The target is the anti-adapter protein IraM from Enterobacteriaceae.

Target sequence: MEWSVENNLVCPTTGTAFALTSGAENLKFILWYKGDYFLRTGSVISPEDSGVLANGKKRNIKILHVFPYSNALWASFHNRIDCPGNGVVTINHCARQQQCVFTLCPYGARTVTG

Starting nanobody, numbered sequentially along the chain: EVQLVESGGGVVQPGGSLRLSCAASGFTLSTWLMYWYRQAAGIERELIASISRDGIIFYVDSVKGRFTISRDNSENTMYLQMNSLRAEDTGLYYCAATRSLSNVSPSGNGFYWGQGTLVTVSS

The two are predicted to dock like this:
Amino acid sequence: MEWSVENNLVCPTTGTAFALTSGAENLKFILWYKGDYFLRTGSVISPEDSGVLANGKKRNIKILHVFPYSNALWASFHNRIDCPGNGVVTINHCARQQQCVFTLCPYGARTVTG
Amino acid sequence: EVQLVESGGGVVQPGGSLRLSCAASGFTLSTWLMYWYRQAAGIERELIASISRDGIIFYVDSVKGRFTISRDNSENTMYLQMNSLRAEDTGLYYCAATRSLSNVSPSGNGFYWGQGTLVTVSS
């Protein structure tokens, strides 16, 4: 079964992320995951027995949990996660002094270079 | 046939404790995603706690620190230990289960629900 990623949230303190996904007939789930592949909006995923196909290729993604979508649940995740890249169109530099555990920014932002 | 049966609801004073049970049959509980929901009068069911196949636990903020989800694989049963209960915790408590996203379909929904157990916190 194929799922489309509609939105995403990166959690900089845990190194995990959330993907809002939709499938057939607008059935929606929130995936809590980690790994070296970030599920951007427009990604197409297919869960398998031992992994995840994302955009036609098996990726190093571990699904930590799955939640049925509700607007309230998604909003609560968004409100408690403080990453400057969440909810913006483009971020080129992350000048925040917050602790972030990602060595490579999932949104492609560069580290502050002084 | 998949069945979920909740028990352990009752009437309790504010600050009290209850332990809810969700007995599962027709599947091995530890190989599925398991959830606790509650529904107050006039409100949609809301997720309150869940446990993944690998034992990864989630709580919504309103219950974090007060409620503990657990499971006993030998009894094929999930539990919700509820401490420091408040009047706003009053409602019907449901357990729910699904195996994976690949098992969820429009015709079958892919989620299984119990009948619910009533918790009343008297003020």

All structures and outcomes described here are computed predictions, and none has been tested in the laboratory.

The first step, Leu33Tyr in the binder's CDR1, is predicted to stabilize the complex. Leucine and tyrosine both rest against His65 and Val66 of the target, so the gain involves no new partner. A broad aromatic ring probably covers this stretch of strand better than a branched aliphatic side chain. The variant becomes the current lead.

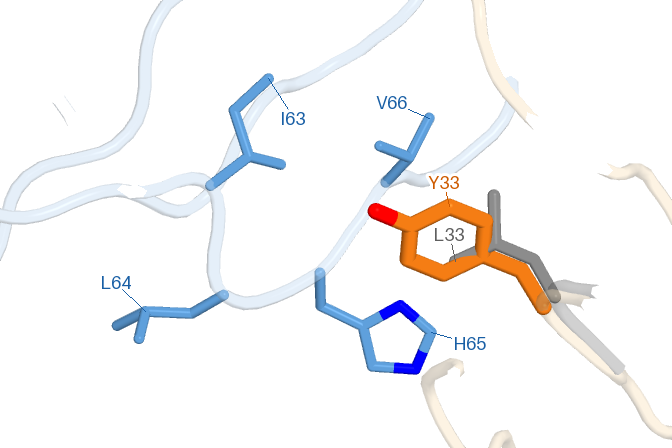
Leu33Tyr, with the old side chain in gray, the new one in orange, and target residues Ile63 to Val66 in blue. Only one of the repeated predictions is pictured each time, with dashes for its possible hydrogen bonds; only those that persist from model to model count as bonds in the text.

Ser105Arg, in CDR3, is predicted to be neutral. The serine only grazes target Leu27, and the arginine finds no lasting partner. Nearby, binder Val104 trades target Phe29 for Met1, with no evident net benefit. Serine is retained.

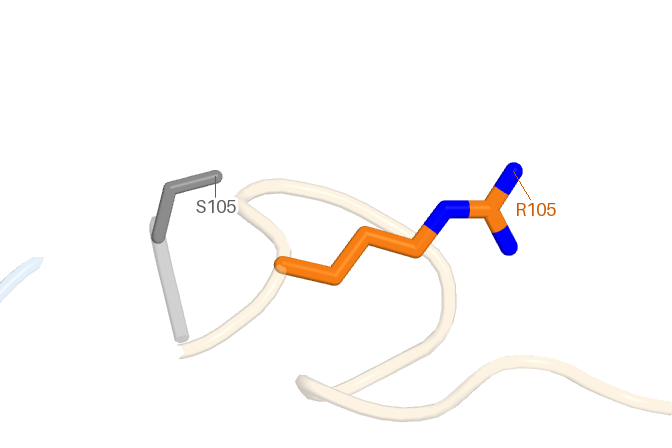
Ser105Arg, with the old binder overlaid on the new pose and no target residue near enough to draw.

The calculation favors Thr98Leu, also in CDR3. Threonine has no steady contact with IraM, whereas leucine reaches target Phe29 and Val66, while binder Phe111 and Tyr35, respectively, give up contact with those residues. Binder Ser102 also gains a hydrogen bond to the backbone of target Pro47. The longer, nonpolar side chain appears well suited to this hydrophobic patch, and Leu98 is carried forward.

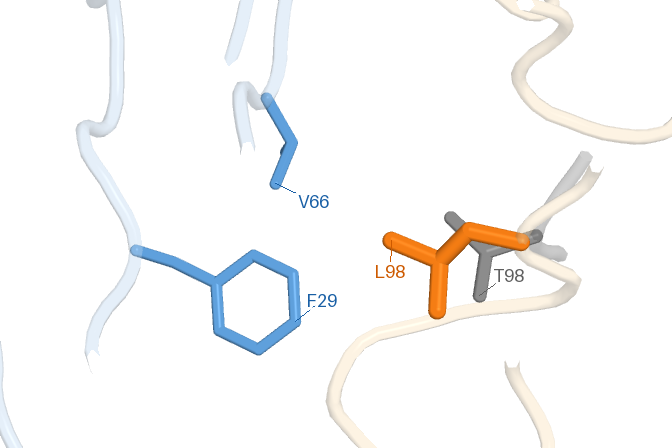
Thr98Leu beside target Phe29 and Val66.

The double replacement Tyr33Phe/Leu98Ile is predicted to destabilize the complex. Phe33 keeps the tyrosine's partners, but Ile98 holds only target Phe29 and loses Val66. Isoleucine branches closer to the backbone than leucine and may span the patch less well, although this step alone cannot separate the two replacements. Neither is kept.

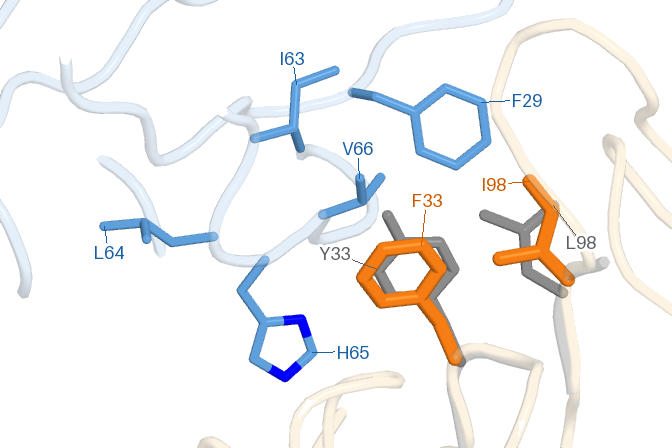
Tyr33Phe/Leu98Ile with target Phe29 and Ile63 to Val66.

Ser102Asp in CDR3 leaves the prediction essentially unchanged. The residue's hydrogen bond moves from the backbone of target Pro47 to that of Asp49, and binder Arg53 forms a salt bridge with Asp49. However, the new carboxylate lies near that same acidic residue, and binder Leu98 loses target Val66. Gains and costs plausibly cancel, and the current lead stands.

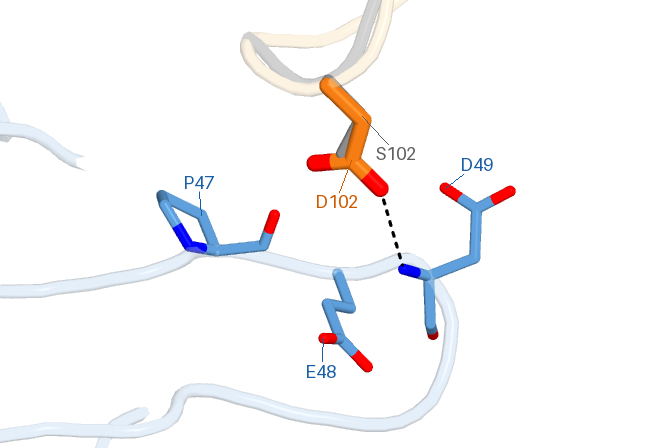
Ser102Asp next to target Pro47, Glu48 and Asp49.

In CDR2, Ser52Asn is predicted to be deleterious. Asparagine preserves the hydrogen bond to the backbone of target Leu64, but the serine's backbone hydrogen bond with target His65 disappears. It also leans on Leu64, which binder Ile56 no longer touches, and binder Tyr35 and Leu98 lose some packing. The larger side chain seems to disturb a close fit along the strand, so serine stays.

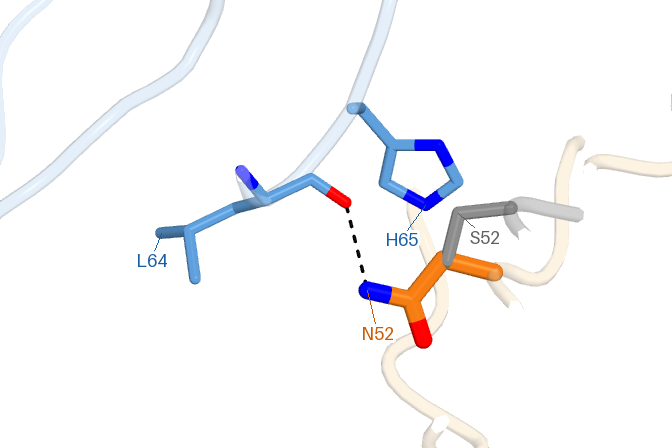
Ser52Asn alongside target Leu64 and His65.

Tyr35Met, in CDR1, is strongly disfavored by the calculation. Tyrosine lies against target Pro68 and hydrogen-bonds to the backbone of Val66. Methionine maintains the proline contact but has no hydroxyl with which to make that bond, suggesting that nonpolar contact alone is insufficient here. The replacement is discarded.

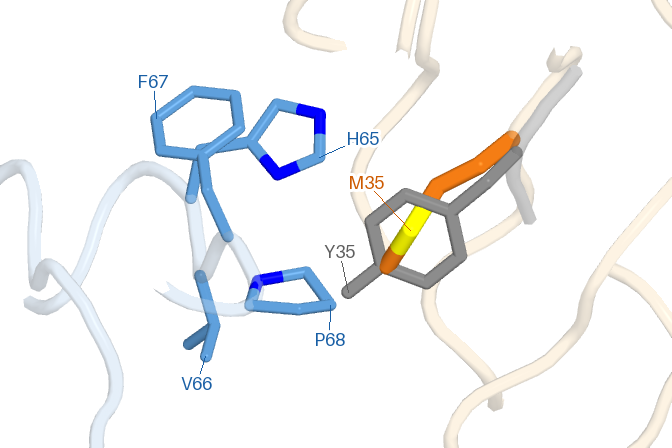
Tyr35Met facing target His65 to Pro68.

On its own, Tyr33Phe is predicted to be neutral. Phenylalanine covers target His65 and Val66 as tyrosine does, so the ring appears to matter more than the hydroxyl. This also points to Leu98Ile as the likely cause of the earlier loss with Tyr33Phe/Leu98Ile. The current lead keeps Tyr33.

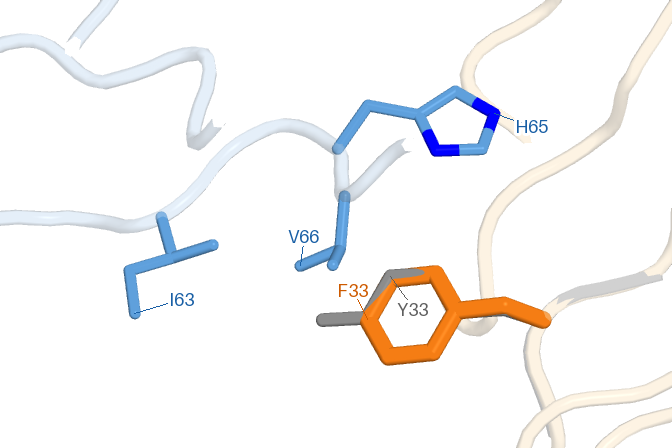
Tyr33Phe with target Ile63, His65 and Val66.

Tyr35Val/Ser107Arg is predicted to destabilize the complex severely. Valine loses both the hydrogen bond to target Val66 and the contact with Pro68, although binder Tyr37 now meets that proline. Position 107 in CDR3 has no stable partner before or after. Its effect is not isolated, but the contacts and the methionine result both implicate the loss of Tyr35. The pair is dropped.

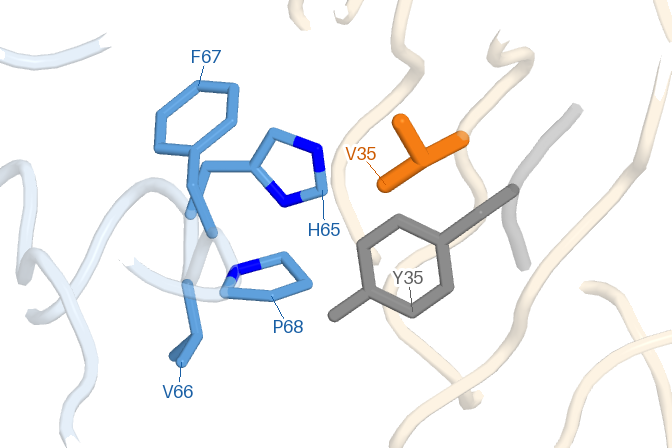
Tyr35Val near target His65 to Pro68.

The calculation strongly disfavors Tyr33Phe/Ser50Tyr. No reliable binding arrangement emerges, so the new contacts cannot be read. Because Tyr33Phe alone is neutral, the likely cause is Ser50Tyr in CDR2. In the current lead, which is retained, the small Ser50 hydrogen-bonds to target His65, and there may be no room for a ring in its place.

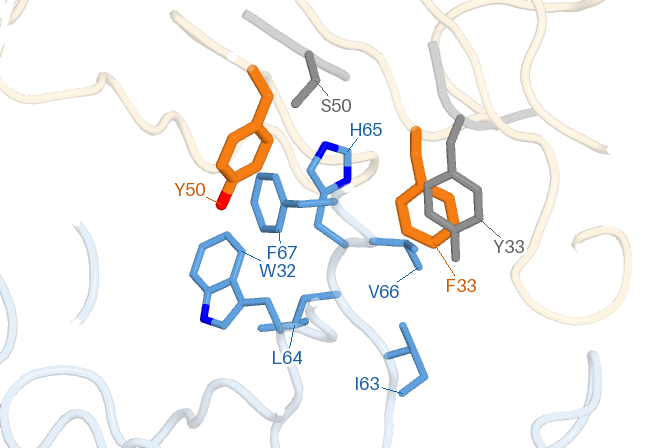
Tyr33Phe/Ser50Tyr with target Trp32 and Ile63 to Phe67.

Ser50Thr is predicted to be deleterious. Threonine retains the hydrogen bond to target His65 and adds packing against His65 and Phe67, while binder Ser102 loses its bond to target Pro47. These contacts do not readily explain the result. Together with the tyrosine variant, it suggests a site where even an extra methyl group is awkward, and Ser50 remains.

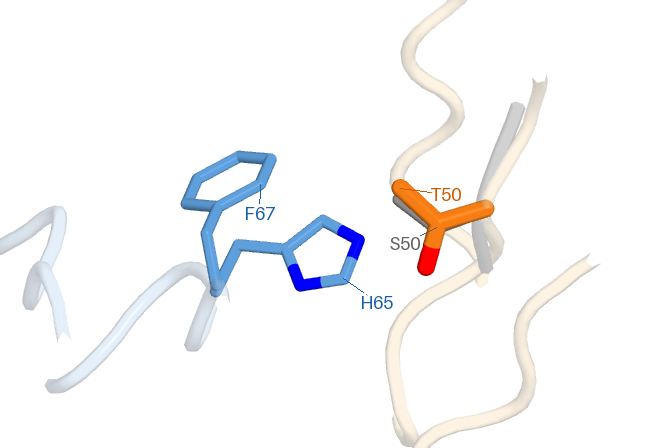
Ser50Thr beside target His65 and Phe67.

The next step, Leu98Gly/Ser107Asp, is disfavored by the calculation. Glycine gives up the leucine's contacts with target Phe29 and Val66, and Asp107 merely brushes target Leu27. Other CDR3 residues find new partners, but binder Leu101 loses target Trp3, and the salt bridge from binder Asp54 to target Lys62 breaks. Vacating the hydrophobic patch is a plausible cause, though the aspartate may contribute. Neither replacement is adopted.

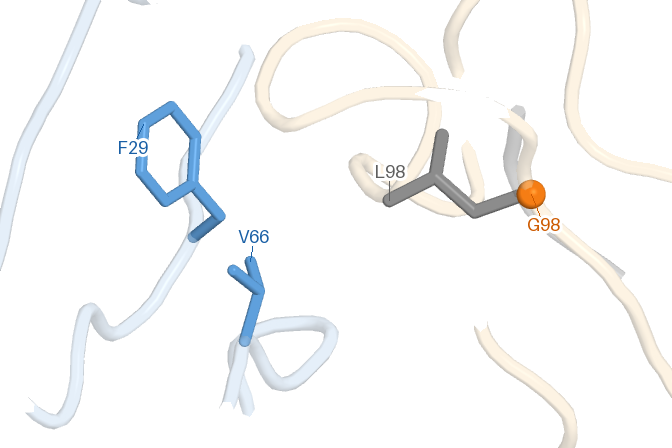
Leu98Gly with target Phe29 and Val66.

For Phe58Tyr/Leu98Asp, a large destabilization is predicted. Tyr58 in CDR2 touches the same target residues as phenylalanine, namely Phe67, Leu73 and Phe77. Asp98, by contrast, makes no persistent contact, and binder Leu101 again parts from target Trp3. A carboxylate is costly to bury beside nonpolar groups, making position 98 the likelier source, but a penalty from the new hydroxyl cannot be excluded. The current lead is unchanged.

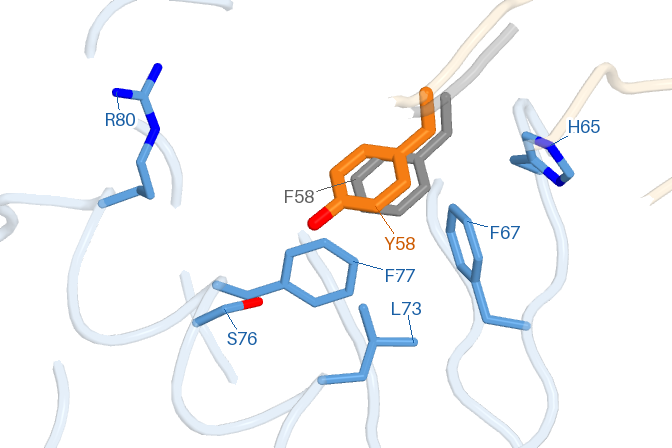
Phe58Tyr among target residues including Phe67, Leu73, Phe77 and Arg80.

Asp54Thr/Pro106Ile makes no appreciable difference to the prediction. Thr54 in CDR2 forfeits the salt bridge to target Lys62 and only skims Leu64, while Ile106 in CDR3 sits against target Glu25 as proline does. The salt bridge may be worth little, as is common for ion pairs exposed to water, or other shifts may offset its loss. The pair is not carried forward.

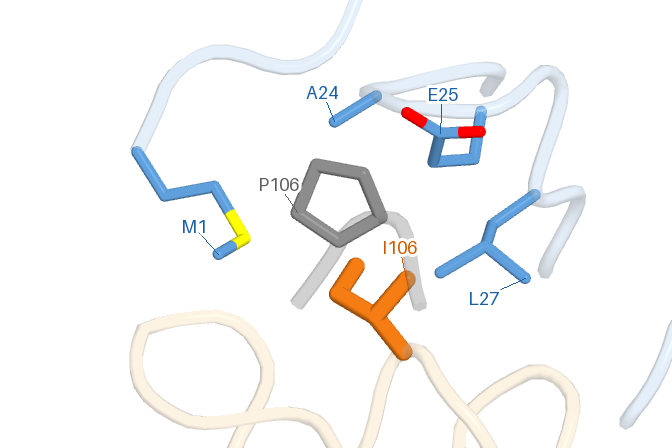
Pro106Ile near target Met1, Ala24, Glu25 and Leu27.

Tyr59Thr/Phe111Leu is predicted to be beneficial. Position 59 in CDR2 has only a glancing contact with target Arg80 in either form. In CDR3, Leu111 keeps the phenylalanine's contact with target Pro68 and adds Phe29. Binder Ile56 and Leu101 gain backbone hydrogen bonds with target His65 and Trp3, respectively, although some other CDR3 contacts lapse. A better fit of leucine is a reasonable inference, but the credit belongs to the pair, and both enter the current lead.

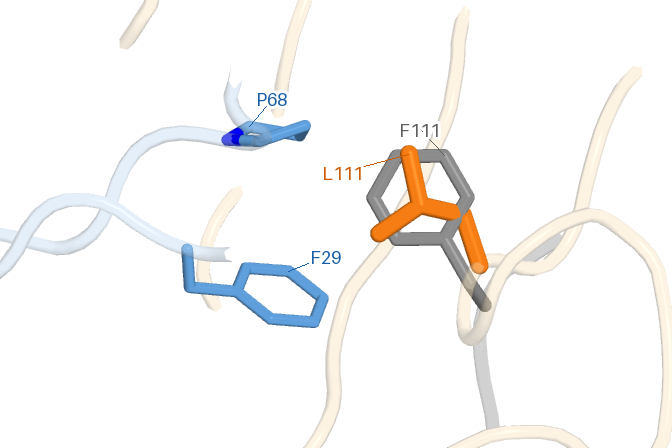
Phe111Leu with target Phe29 and Pro68.

The calculation is indifferent to Asn109Tyr in CDR3. Both side chains lie at the fringe of target Leu27 and Phe29, so the added ring apparently buries too little surface to matter. Asparagine is kept.

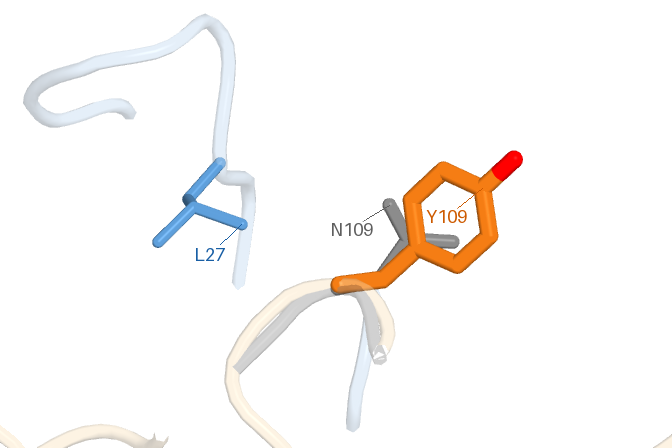
Asn109Tyr near target Leu27.

Val104Leu is predicted to be neutral. Valine already lies against target Met1 and Trp3, and leucine extends the contact to Phe29. Binder Leu98, Leu101 and Leu111 all engage that ring, which may leave little to gain. The current lead retains valine.

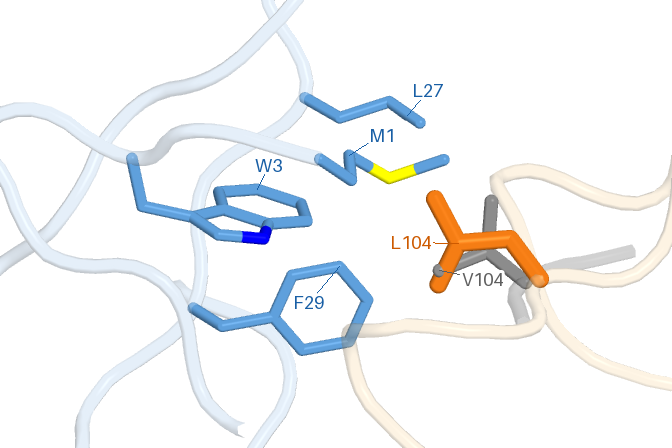
Val104Leu with target Met1, Trp3, Leu27 and Phe29.

Tyr33Phe, now made alongside Thr59 and Leu111, is again neither favored nor disfavored by the calculation. The ring still rests on target His65 and Val66, supporting the view that the hydroxyl is dispensable here. Tyrosine stays in place.

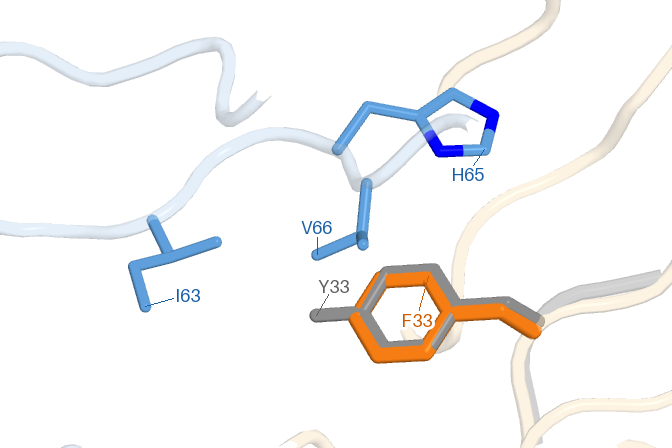
Tyr33Phe beside target Ile63, His65 and Val66.

Asn109Met has no clear effect on predicted stability. Methionine adds a faint touch of target Pro68 to the marginal contacts with Leu27 and Phe29. Like tyrosine, it seems to remain at the edge of the interface, and it is not adopted.

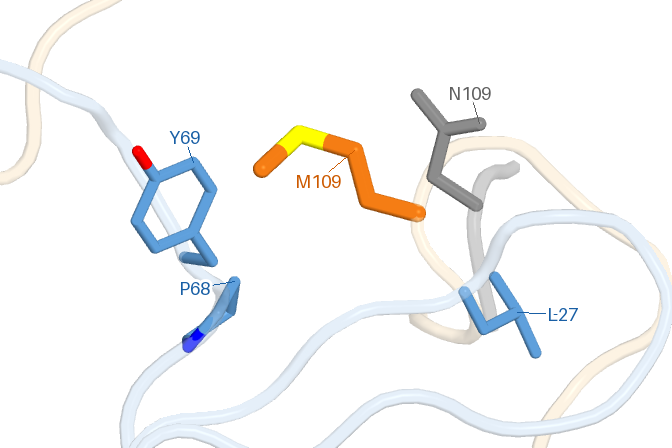
Asn109Met near target Leu27, Pro68 and Tyr69.

The best design of the series therefore carries Leu33Tyr/Tyr59Thr/Thr98Leu/Phe111Leu. The calculation favors it over the starting nanobody by a wide margin, and its interface is predicted with confidence.

Final sequence: EVQLVESGGGVVQPGGSLRLSCAASGFTLSTWYMYWYRQAAGIERELIASISRDGIIFTVDSVKGRFTISRDNSENTMYLQMNSLRAEDTGLYYCAALRSLSNVSPSGNGLYWGQGTLVTVSS

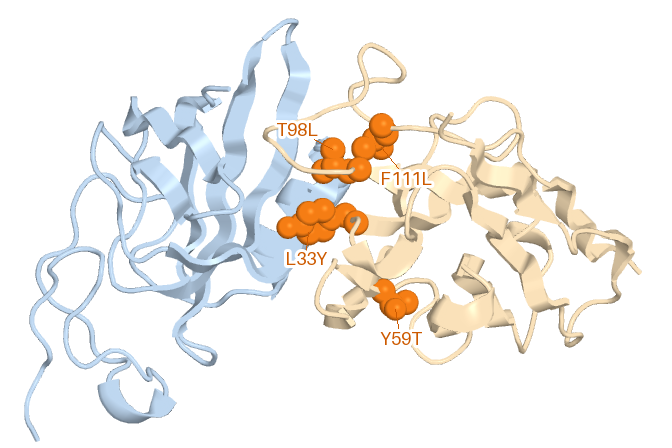
The whole final complex, with the target in pale blue, the binder in pale orange, and side chains that differ from the start as orange spheres.

Against IraM, the predictions favor a binder that fits closely along the target strand from Leu64 to Pro68. Binder position 33 does best with an aromatic ring, either tyrosine or phenylalanine. Position 35 prefers tyrosine, which combines packing with a hydrogen bond to the target backbone, and variants with methionine or valine there fare far worse. At positions 50 and 52, small hydrogen-bonding serines are favored, and even modest enlargement is best avoided.

The predictions also favor nonpolar cover for the target surface around Phe29 and Val66. Leucine suits binder position 98, whereas variants bearing a beta-branched residue, glycine or aspartate there are disfavored. Binder Leu111, favored together with Thr59, links target Phe29 and Pro68. In the modelled complex, binder Leu101 spreads across target Trp3, Phe29, Leu31, Pro47 and Val66, binder Ile56 meets target Trp32 and Leu64, and binder Phe58 lies against target Phe67, Leu73 and Phe77, although none of these three is varied alone. Added charge or bulk at binder positions 102, 104, 105 and 109 brings no predicted benefit.